# Editing an antibody Fv against an XRE family transcriptional regulator

The target is a bacterial XRE family transcriptional regulator: MSRPRIPVDTAKARALGETLREFRKELGLSQEEYAFRCGLDRTYVSGVERGVRNPTFQVICRFAATLDVNLESFFRQVDSRLDS

The starting Fv, numbered sequentially along each chain: VH: EVQLQQSGPELVQPGASVKISCKTSGYRSKYPGLHWVKQSHGKSLEWIGGIISSYDGISYKQSFKDKATLTVDKSSSTAYMELNSLTSEDSAVYYCATESNTYWGQGTLVTVSA VL: DILLTQSPAILSVSPGERVSFSCRASQSVSDNLHWFQQRINGSPRLLIEYADMLDSGIPSRFSGSGSGTDFTLTINSVESEDIADYYCQQSNDLPLTFGSGTKLEIK

Backbone model:
């Protein structure tokens, strides 16, 4: 008997992406410049911001470091978008 | 709160130069790239140039390469645009904005009159 | 340079109507197309970035769609405060370019 696959949590993916986008925009950065600073493609950053990509924990750490935001603050903002 | 504050309006003679400033405030970290836009009366927006890379890459629209000089003083968080050899065709409102277009200055009116 | 053609030049509508603004690029710009509102005597205001991503604080009656060469800004129920000029701008290629704008009038 195989275990069911955990479905993609679209609410959390969207909250993560919106959080990333708002922090990026707060710094006045385009997706292109932010992706450059992260060492990622712009289309990857766009996909995360749109909630259609599920980044690894290491990528999330890179995101937060590039924003000069610690993980606690970053995920506090993610949670705030889930509570509403 | 991020704000872009531009220097005030300029009334100048043909042939003169002007230097417009754009001071950024409210940023938590390193200076974001800025770009500059011209809007002549009753006309659309025209990109002049800006810092496209966070590592001091400055790019100009070809038609502005001999007209405009863009500089940044990172210690004061102020960007400058100098326009030289002014003619009536340079009369316009000039805006600075972050490269993301999220934040815009209030505009600087330049009027070139005899 | 990538040419952005906006049509129509003027839209005249009544409050509550749905309106769409068209922007066509002379070559593909992927989703690197942004929409701005400019009220009289105001600075440009970002409405939508990357074709369909609504900027923070912009009313949900605004939406964007398209990719490649054909893009649309839509206001699903026009309000009197929406009287403004609307511009598209591409950031796919240097130099950055703007469309000539569409003026929205409320009758």
């Amino acid at each position: 008997m195989s275990r069911p696959r955990i479905p993609v949590d679209t609410a959390k993916a969207r909250a993560l992406g919106e959080t990333l986008r708002e922090f990026r925009k707060e710094l006045g950065l385009s997706q292109e410049e932010y992706a450059f600073r992260c060492g990622l493609d712009r289309t990857y950053v766009s996909g995360v911001e749109r909630g259609v990509r599920n980044p690894t924990f290491q990528v999330i750490c890179r995101f937060a470091a590039t924003l000069d935001v610690n993980l606690e603050s970053f995920f506090r903002q993610v949670d705030s978008r889930l509570d509403s | 709160e991020v704000q872009l504050q531009q220097s005030g309006p300029e009334l100048v003679q043909p042939g003169a130069s002007v230097k417009i400033s754009c001071k950024t405030s409210g940023y938590r970290s390193k200076y974001p790239g800025l770009h500059w836009v011209k809007q002549s009366h009753g006309k659309s927006l025209e990109w002049i140039g800006g810092i496209i890379s966070s590592y001091d890459g400055i790019s100009y629209k070809q038609s502005f390469k001999d007209k405009a000089t863009l500089t940044v003083d990172k210690s004061s968080s102020t960007a400058y645009m100098e326009l030289n050899s002014l003619t009536s065709e340079d009369s316009a409102v000039y805006y600075c904005a972050t490269e993301s277009n999220t934040y815009w200055g209030q505009g600087t009116l330049v009027t070139v009159s005899a | 340079d990538i040419l952005l053609t906006q049509s129509p030049a003027i839209l005249s509508v009544s409050p509550g109507e749905r309106v769409s603004f068209s922007c066509r690029a002379s070559q593909s710009v992927s989703d690197n197309l942004h929409w701005f509102q400019q009220r009289i005597n105001g600075s440009p205001r970002l409405l939508i970035e990357y074709a369909d991503m609504l900027d923070s604080g912009i009313p949900s009656r605004f939406s964007g769609s398209g990719s490649g060469t054909d893009f649309t800004l839509t206001i699903n129920s026009v309000e009197s405060e929406d009287i403004a000029d609307y511009y598209c701008q591409q950031s796919n290629d240097l130099p950055l370019t703007f469309g000539s704008g569409t003026k929205l009038e409320i009758k």

Every structure and binding outcome here is predicted, not measured.

## Heavy-chain S100D + light-chain D55E

With S100D + D55E, the binder likely ranks above the starting design. In CDR-H3, Asp100 keeps serine's packing against target Gly28 and Leu29 and adds a salt bridge to Lys25. In CDR-L2, the longer Glu55 reaches target Arg21 as well as Lys25, though light-chain Ser56 loses its hydrogen bond to target Glu22. Both acids plausibly suit this basic patch, and the mutant becomes the baseline.

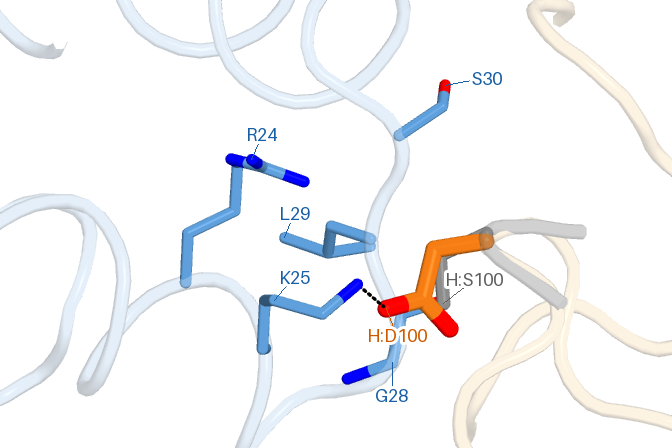
Heavy-chain S100D near target Lys25, Gly28 and Leu29, with the old side chain gray, the new one orange and target residues blue. The close-ups each come from a single predicted structure, whose polar contacts are dashed; the text follows the consensus of the predictions, so the two can differ.

## Heavy-chain S53Y + Y55W

The predicted consequence of S53Y + Y55W is greatly weakened binding. In the baseline's CDR-H2, Ser53 rests against target Glu32 and Tyr55 against Phe36. The mutant cannot be placed with confidence, so crowding by the larger rings is only a guess.

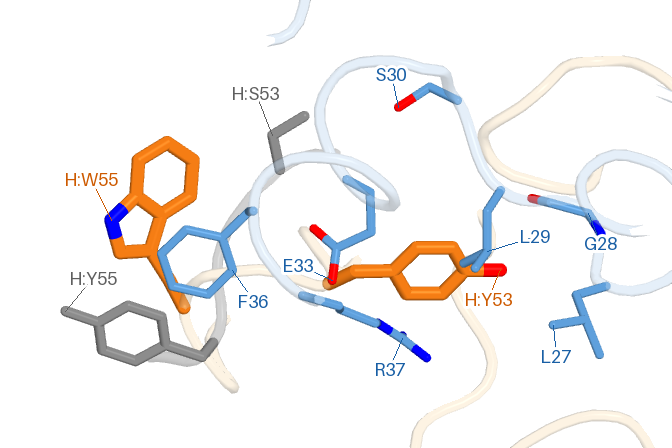
Heavy-chain S53Y + Y55W laid onto the earlier pose, near target Glu33, Phe36 and Arg37.

## Light-chain N32S + Y50W

N32S + Y50W may leave the binder far less potent than the baseline, with no reliable pose. Asn32 in CDR-L1 only grazes target Arg42, whereas Tyr50 in CDR-L2 lies against Gln31 and Arg42 and hydrogen-bonds to the Gln31 backbone. Replacing the well-connected tyrosine seems the likelier cause, though neither edit is tested alone.

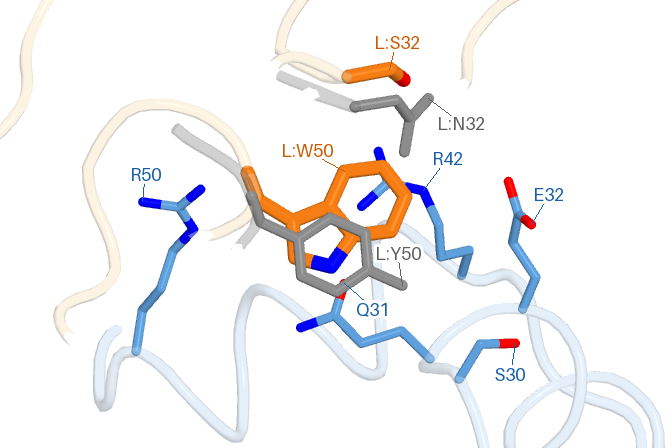
Light-chain N32S + Y50W near target Gln31, Glu32 and Arg42.

## Heavy-chain I52F + D100Q

On this prediction, I52F + D100Q would make binding weaker. Ile52 in CDR-H2 brushes target Glu33, while Phe52 finds no lasting contact. Neutral Gln100 still sits against target Gly28 and Leu29, but loses the Lys25 salt bridge and the Gly28 backbone hydrogen bond. Contacts gained elsewhere apparently do not compensate.

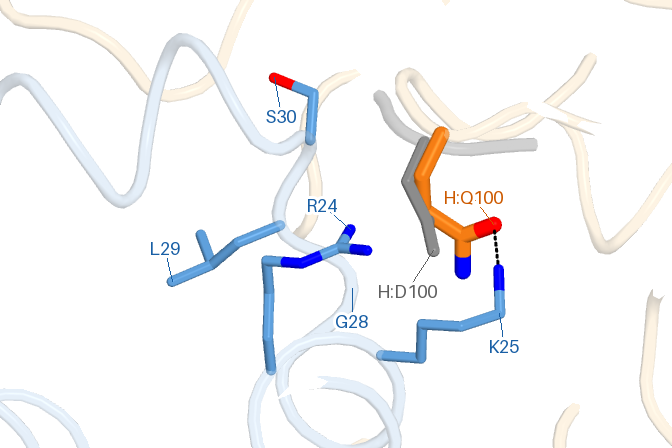
Heavy-chain D100Q beside target Lys25, Gly28 and Leu29.

## Heavy-chain E99Y + light-chain E49Y

With E99Y + E49Y, the binder likely falls far below the baseline, and its placement is uncertain. The baseline's Glu99, in CDR-H3, hydrogen-bonds to target Ser30, while its framework Glu49 forms salt bridges with target Arg21, Arg24 and Lys25. Each also sits near a target acid, but their polar contacts probably outweigh that repulsion.

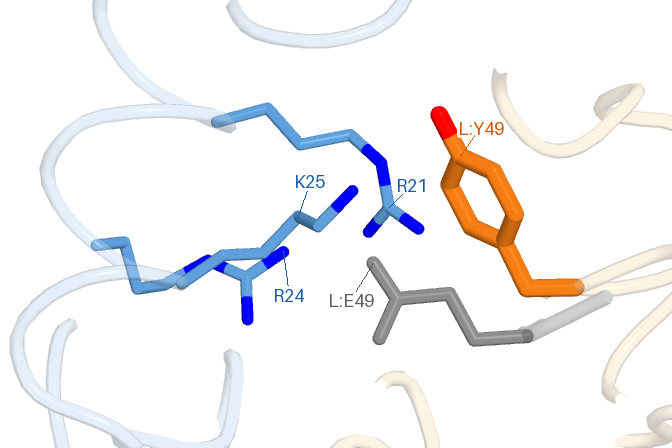
Light-chain E49Y beside target Arg21, Arg24 and Lys25.

## Heavy-chain S53T + D56N

The computed consequence of S53T + D56N is roughly preserved binding. Residue 53 shifts its packing from target Glu32 to Glu33, and residue 56, also in CDR-H2, makes no stable contact in either form. Light-chain Asn32 gains a hydrogen bond to target Arg42, but these conservative edits are not carried forward.

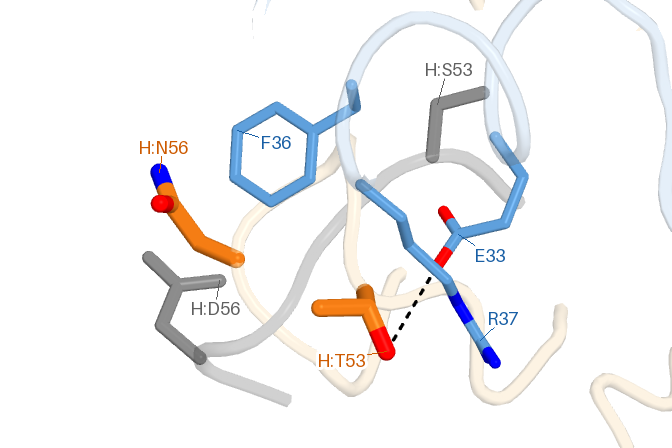
Heavy-chain S53T + D56N near target Glu33, Phe36 and Arg37, with the old binder laid onto the new pose.

## Heavy-chain G33I + I52R

G33I + I52R may make the binder more potent than the baseline. In CDR-H1, Ile33 lightly touches target Gly28, Leu29 and Arg37, where glycine had no steady partner. Arg52 now packs against target Glu33, a plausible charge match, although no salt bridge appears here. Heavy-chain Asp100 also picks up target Ser30, and the pair joins the baseline.

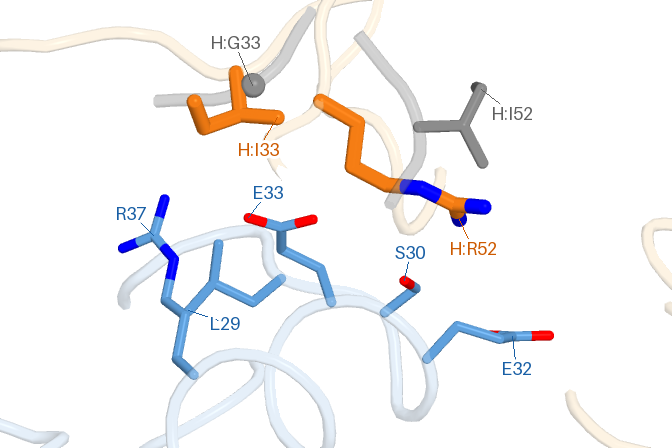
Heavy-chain G33I + I52R near target Leu29, Glu33 and Arg37, with the old binder laid onto the new pose.

## Heavy-chain T102E + light-chain E55Q

On this prediction, T102E + E55Q would weaken binding. Glu102 in CDR-H3 turns threonine's hydrogen bond with target Lys25 into a salt bridge. Gln55, however, trades its salt bridges to target Arg21 and Lys25 for a hydrogen bond to Arg21, and CDR-H3 loses some packing. The acid may be more useful on the light chain, where it reaches both partners.

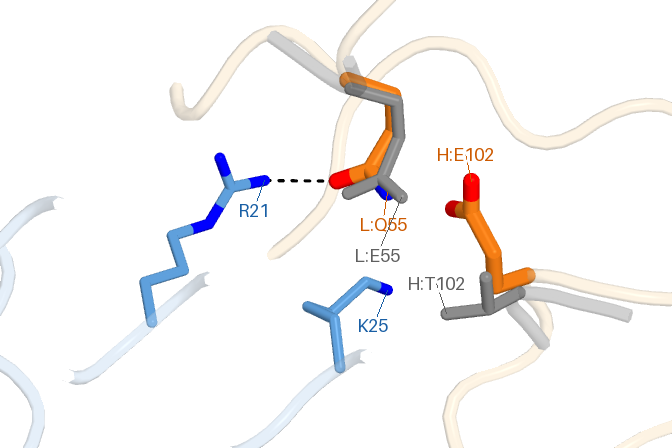
Heavy-chain T102E + light-chain E55Q beside target Arg21 and Lys25.

## Heavy-chain S53T + E99A

With S53T + E99A, the binder likely ranks below the baseline. Ser53 by now hydrogen-bonds to target Glu33 and touches Phe36, whereas Thr53 merely rests against Glu32 and Glu33. Ala99 gives up glutamate's hydrogen bonds to target Ser30. The earlier tolerance of S53T points toward E99A, but the serine has since gained contacts, so both may contribute.

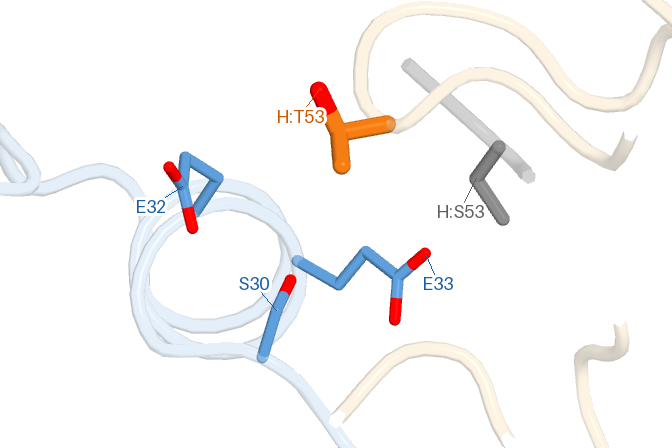
Heavy-chain S53T near target Ser30, Glu32 and Glu33, with the old binder laid onto the new pose.

## Heavy-chain R52S + D100S

The expected consequence of R52S + D100S is weakened binding. Short Ser52 scarcely reaches target Glu33, where arginine packed. Ser100 keeps the backbone hydrogen bond to target Gly28 but loses the Lys25 salt bridge and the Ser30 contact. Each edit removes a complementary charge, which may explain the decline.

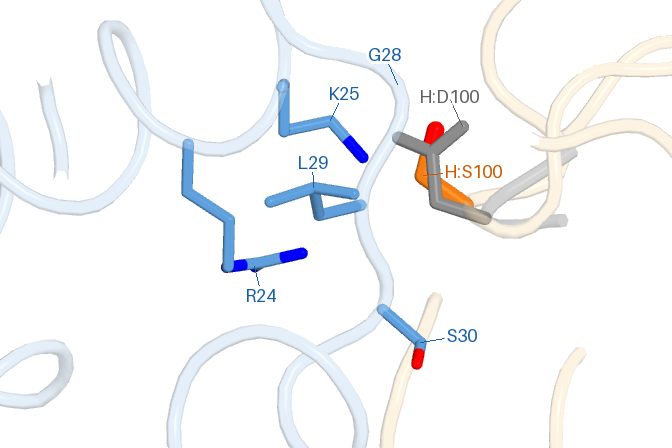
Heavy-chain D100S beside target Lys25, Gly28 and Ser30.

## Heavy-chain D100Y + light-chain N32R

D100Y + N32R may render the binder much less potent than the baseline. Tyr100 retains only target Ser30, abandoning Lys25, Gly28 and Leu29, perhaps because the ring cannot fit against that loop. Arg32 converts asparagine's hydrogen bond with target Glu32 into a salt bridge, but brings positive charge close to target Arg42.

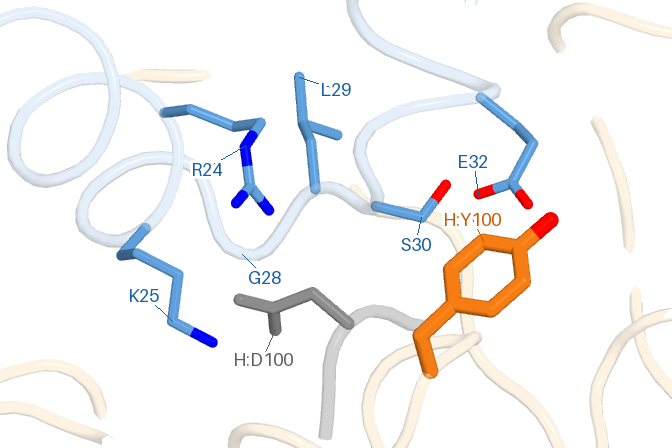
Heavy-chain D100Y near target Lys25, Gly28, Leu29 and Ser30.

## Heavy-chain P32L + I33S

On this prediction, P32L + I33S would make binding stronger. Ser33 replaces isoleucine's glancing contacts with a hydrogen bond to target Arg37. Residue 32 has no stable contact before or after, though removing proline could let CDR-H1 settle differently. Nearby, heavy-chain Tyr27 engages target Leu27 and heavy-chain Tyr31 meets target Arg37, while light-chain Asn32 loses its bond to target Glu32. This becomes the baseline.

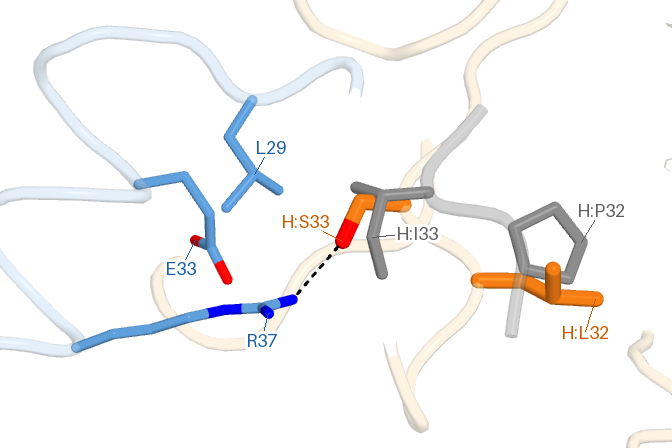
Heavy-chain P32L + I33S near target Leu29, Glu33 and Arg37.

## Heavy-chain R28Y + D100W

With R28Y + D100W, the binder likely ranks far below the baseline. In CDR-H1, Arg28 forms a salt bridge with target Glu26, packs against Leu27 and hydrogen-bonds to the Leu67 backbone; tyrosine keeps none of this. Trp100 contacts target Ser30 and Glu32 but leaves Lys25, Gly28 and Leu29. Heavy-chain Arg52 loses contacts too, suggesting wider disruption.

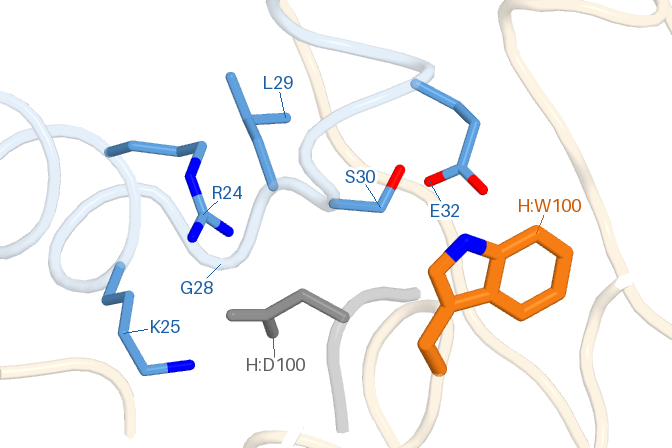
Heavy-chain D100W near target Lys25, Gly28, Ser30 and Glu32.

## Heavy-chain S53H + light-chain L54W

The modelled consequence of S53H + L54W is weakened binding. His53 gains target Arg37 but loses serine's side-chain hydrogen bond to Glu33 and its packing on Phe36. Trp54 in CDR-L2 simply keeps leucine's backbone bond to target Arg21. Light-chain Met53 loses its own bond to that arginine, so either edit could be unsettling its neighbors.

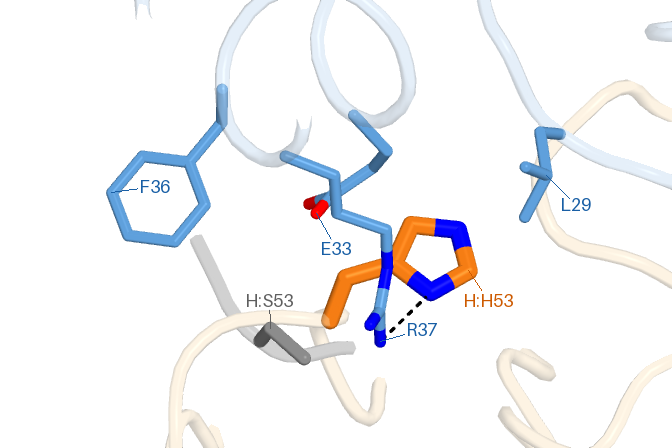
Heavy-chain S53H near target Glu33, Phe36 and Arg37.

## Heavy-chain R28Y + light-chain L54D

R28Y + L54D may leave the binder less potent than the baseline. Tyr28 only skims target Leu27, again losing arginine's bonds to Glu26 and Leu67. Asp54 keeps the backbone bond to target Arg21 without adding a salt bridge, and heavy-chain Glu99 loses some packing. The missing arginine is the likelier cause, though it is not isolated.

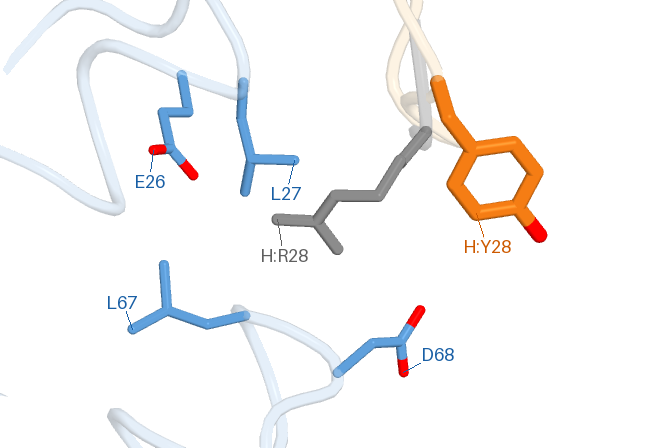
Heavy-chain R28Y beside target Glu26, Leu27 and Leu67.

## What this target wants from a binder

The best design carries heavy-chain P32L + G33S + I52R + S100D and light-chain D55E. It is predicted to bind far better than the start, with a confidently modelled interface.

Its sequence: VH: EVQLQQSGPELVQPGASVKISCKTSGYRSKYLSLHWVKQSHGKSLEWIGGIRSSYDGISYKQSFKDKATLTVDKSSSTAYMELNSLTSEDSAVYYCATEDNTYWGQGTLVTVSA VL: DILLTQSPAILSVSPGERVSFSCRASQSVSDNLHWFQQRINGSPRLLIEYADMLESGIPSRFSGSGSGTDFTLTINSVESEDIADYYCQQSNDLPLTFGSGTKLEIK

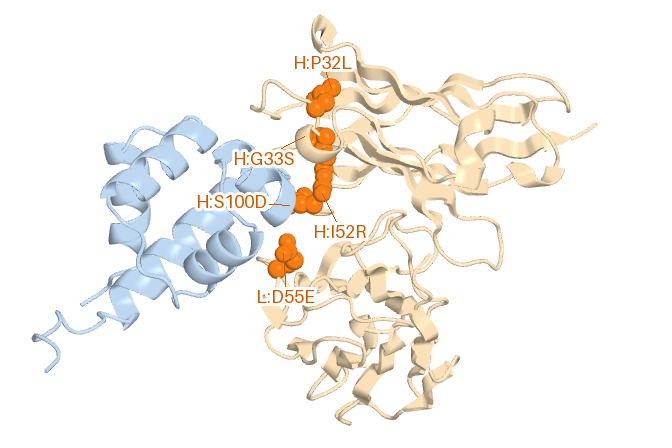
The final complex, with the target pale blue, the binder pale orange and side chains that differ from the start as orange spheres.

Edits came in pairs, so individual roles are inferred. The predictions favor acids at light-chain 49 and 55 and heavy-chain 100, facing the target's basic patch of Arg21, Arg24 and Lys25. Light-chain Asp31 and Asp52, never varied, likewise meet target Arg50. Target Glu26 and Glu33 appear to want arginines, at heavy-chain 28 and 52 respectively; both form salt bridges in the final model.

Elsewhere, the models favor polar partners: heavy-chain Ser33 for target Arg37, heavy-chain Ser53 and Ser54 for target Glu33, and heavy-chain Glu99 for target Ser30. Light-chain Tyr50 supplies both packing and hydrogen bonds around target Gln31 and Glu32.

The predictions argue against removing those matched charges or adding bulky rings, especially at heavy-chain 100 beside the target's Gly28–Ser30 loop. Every mutant that introduces a new aromatic side chain is predicted to bind less well than its baseline.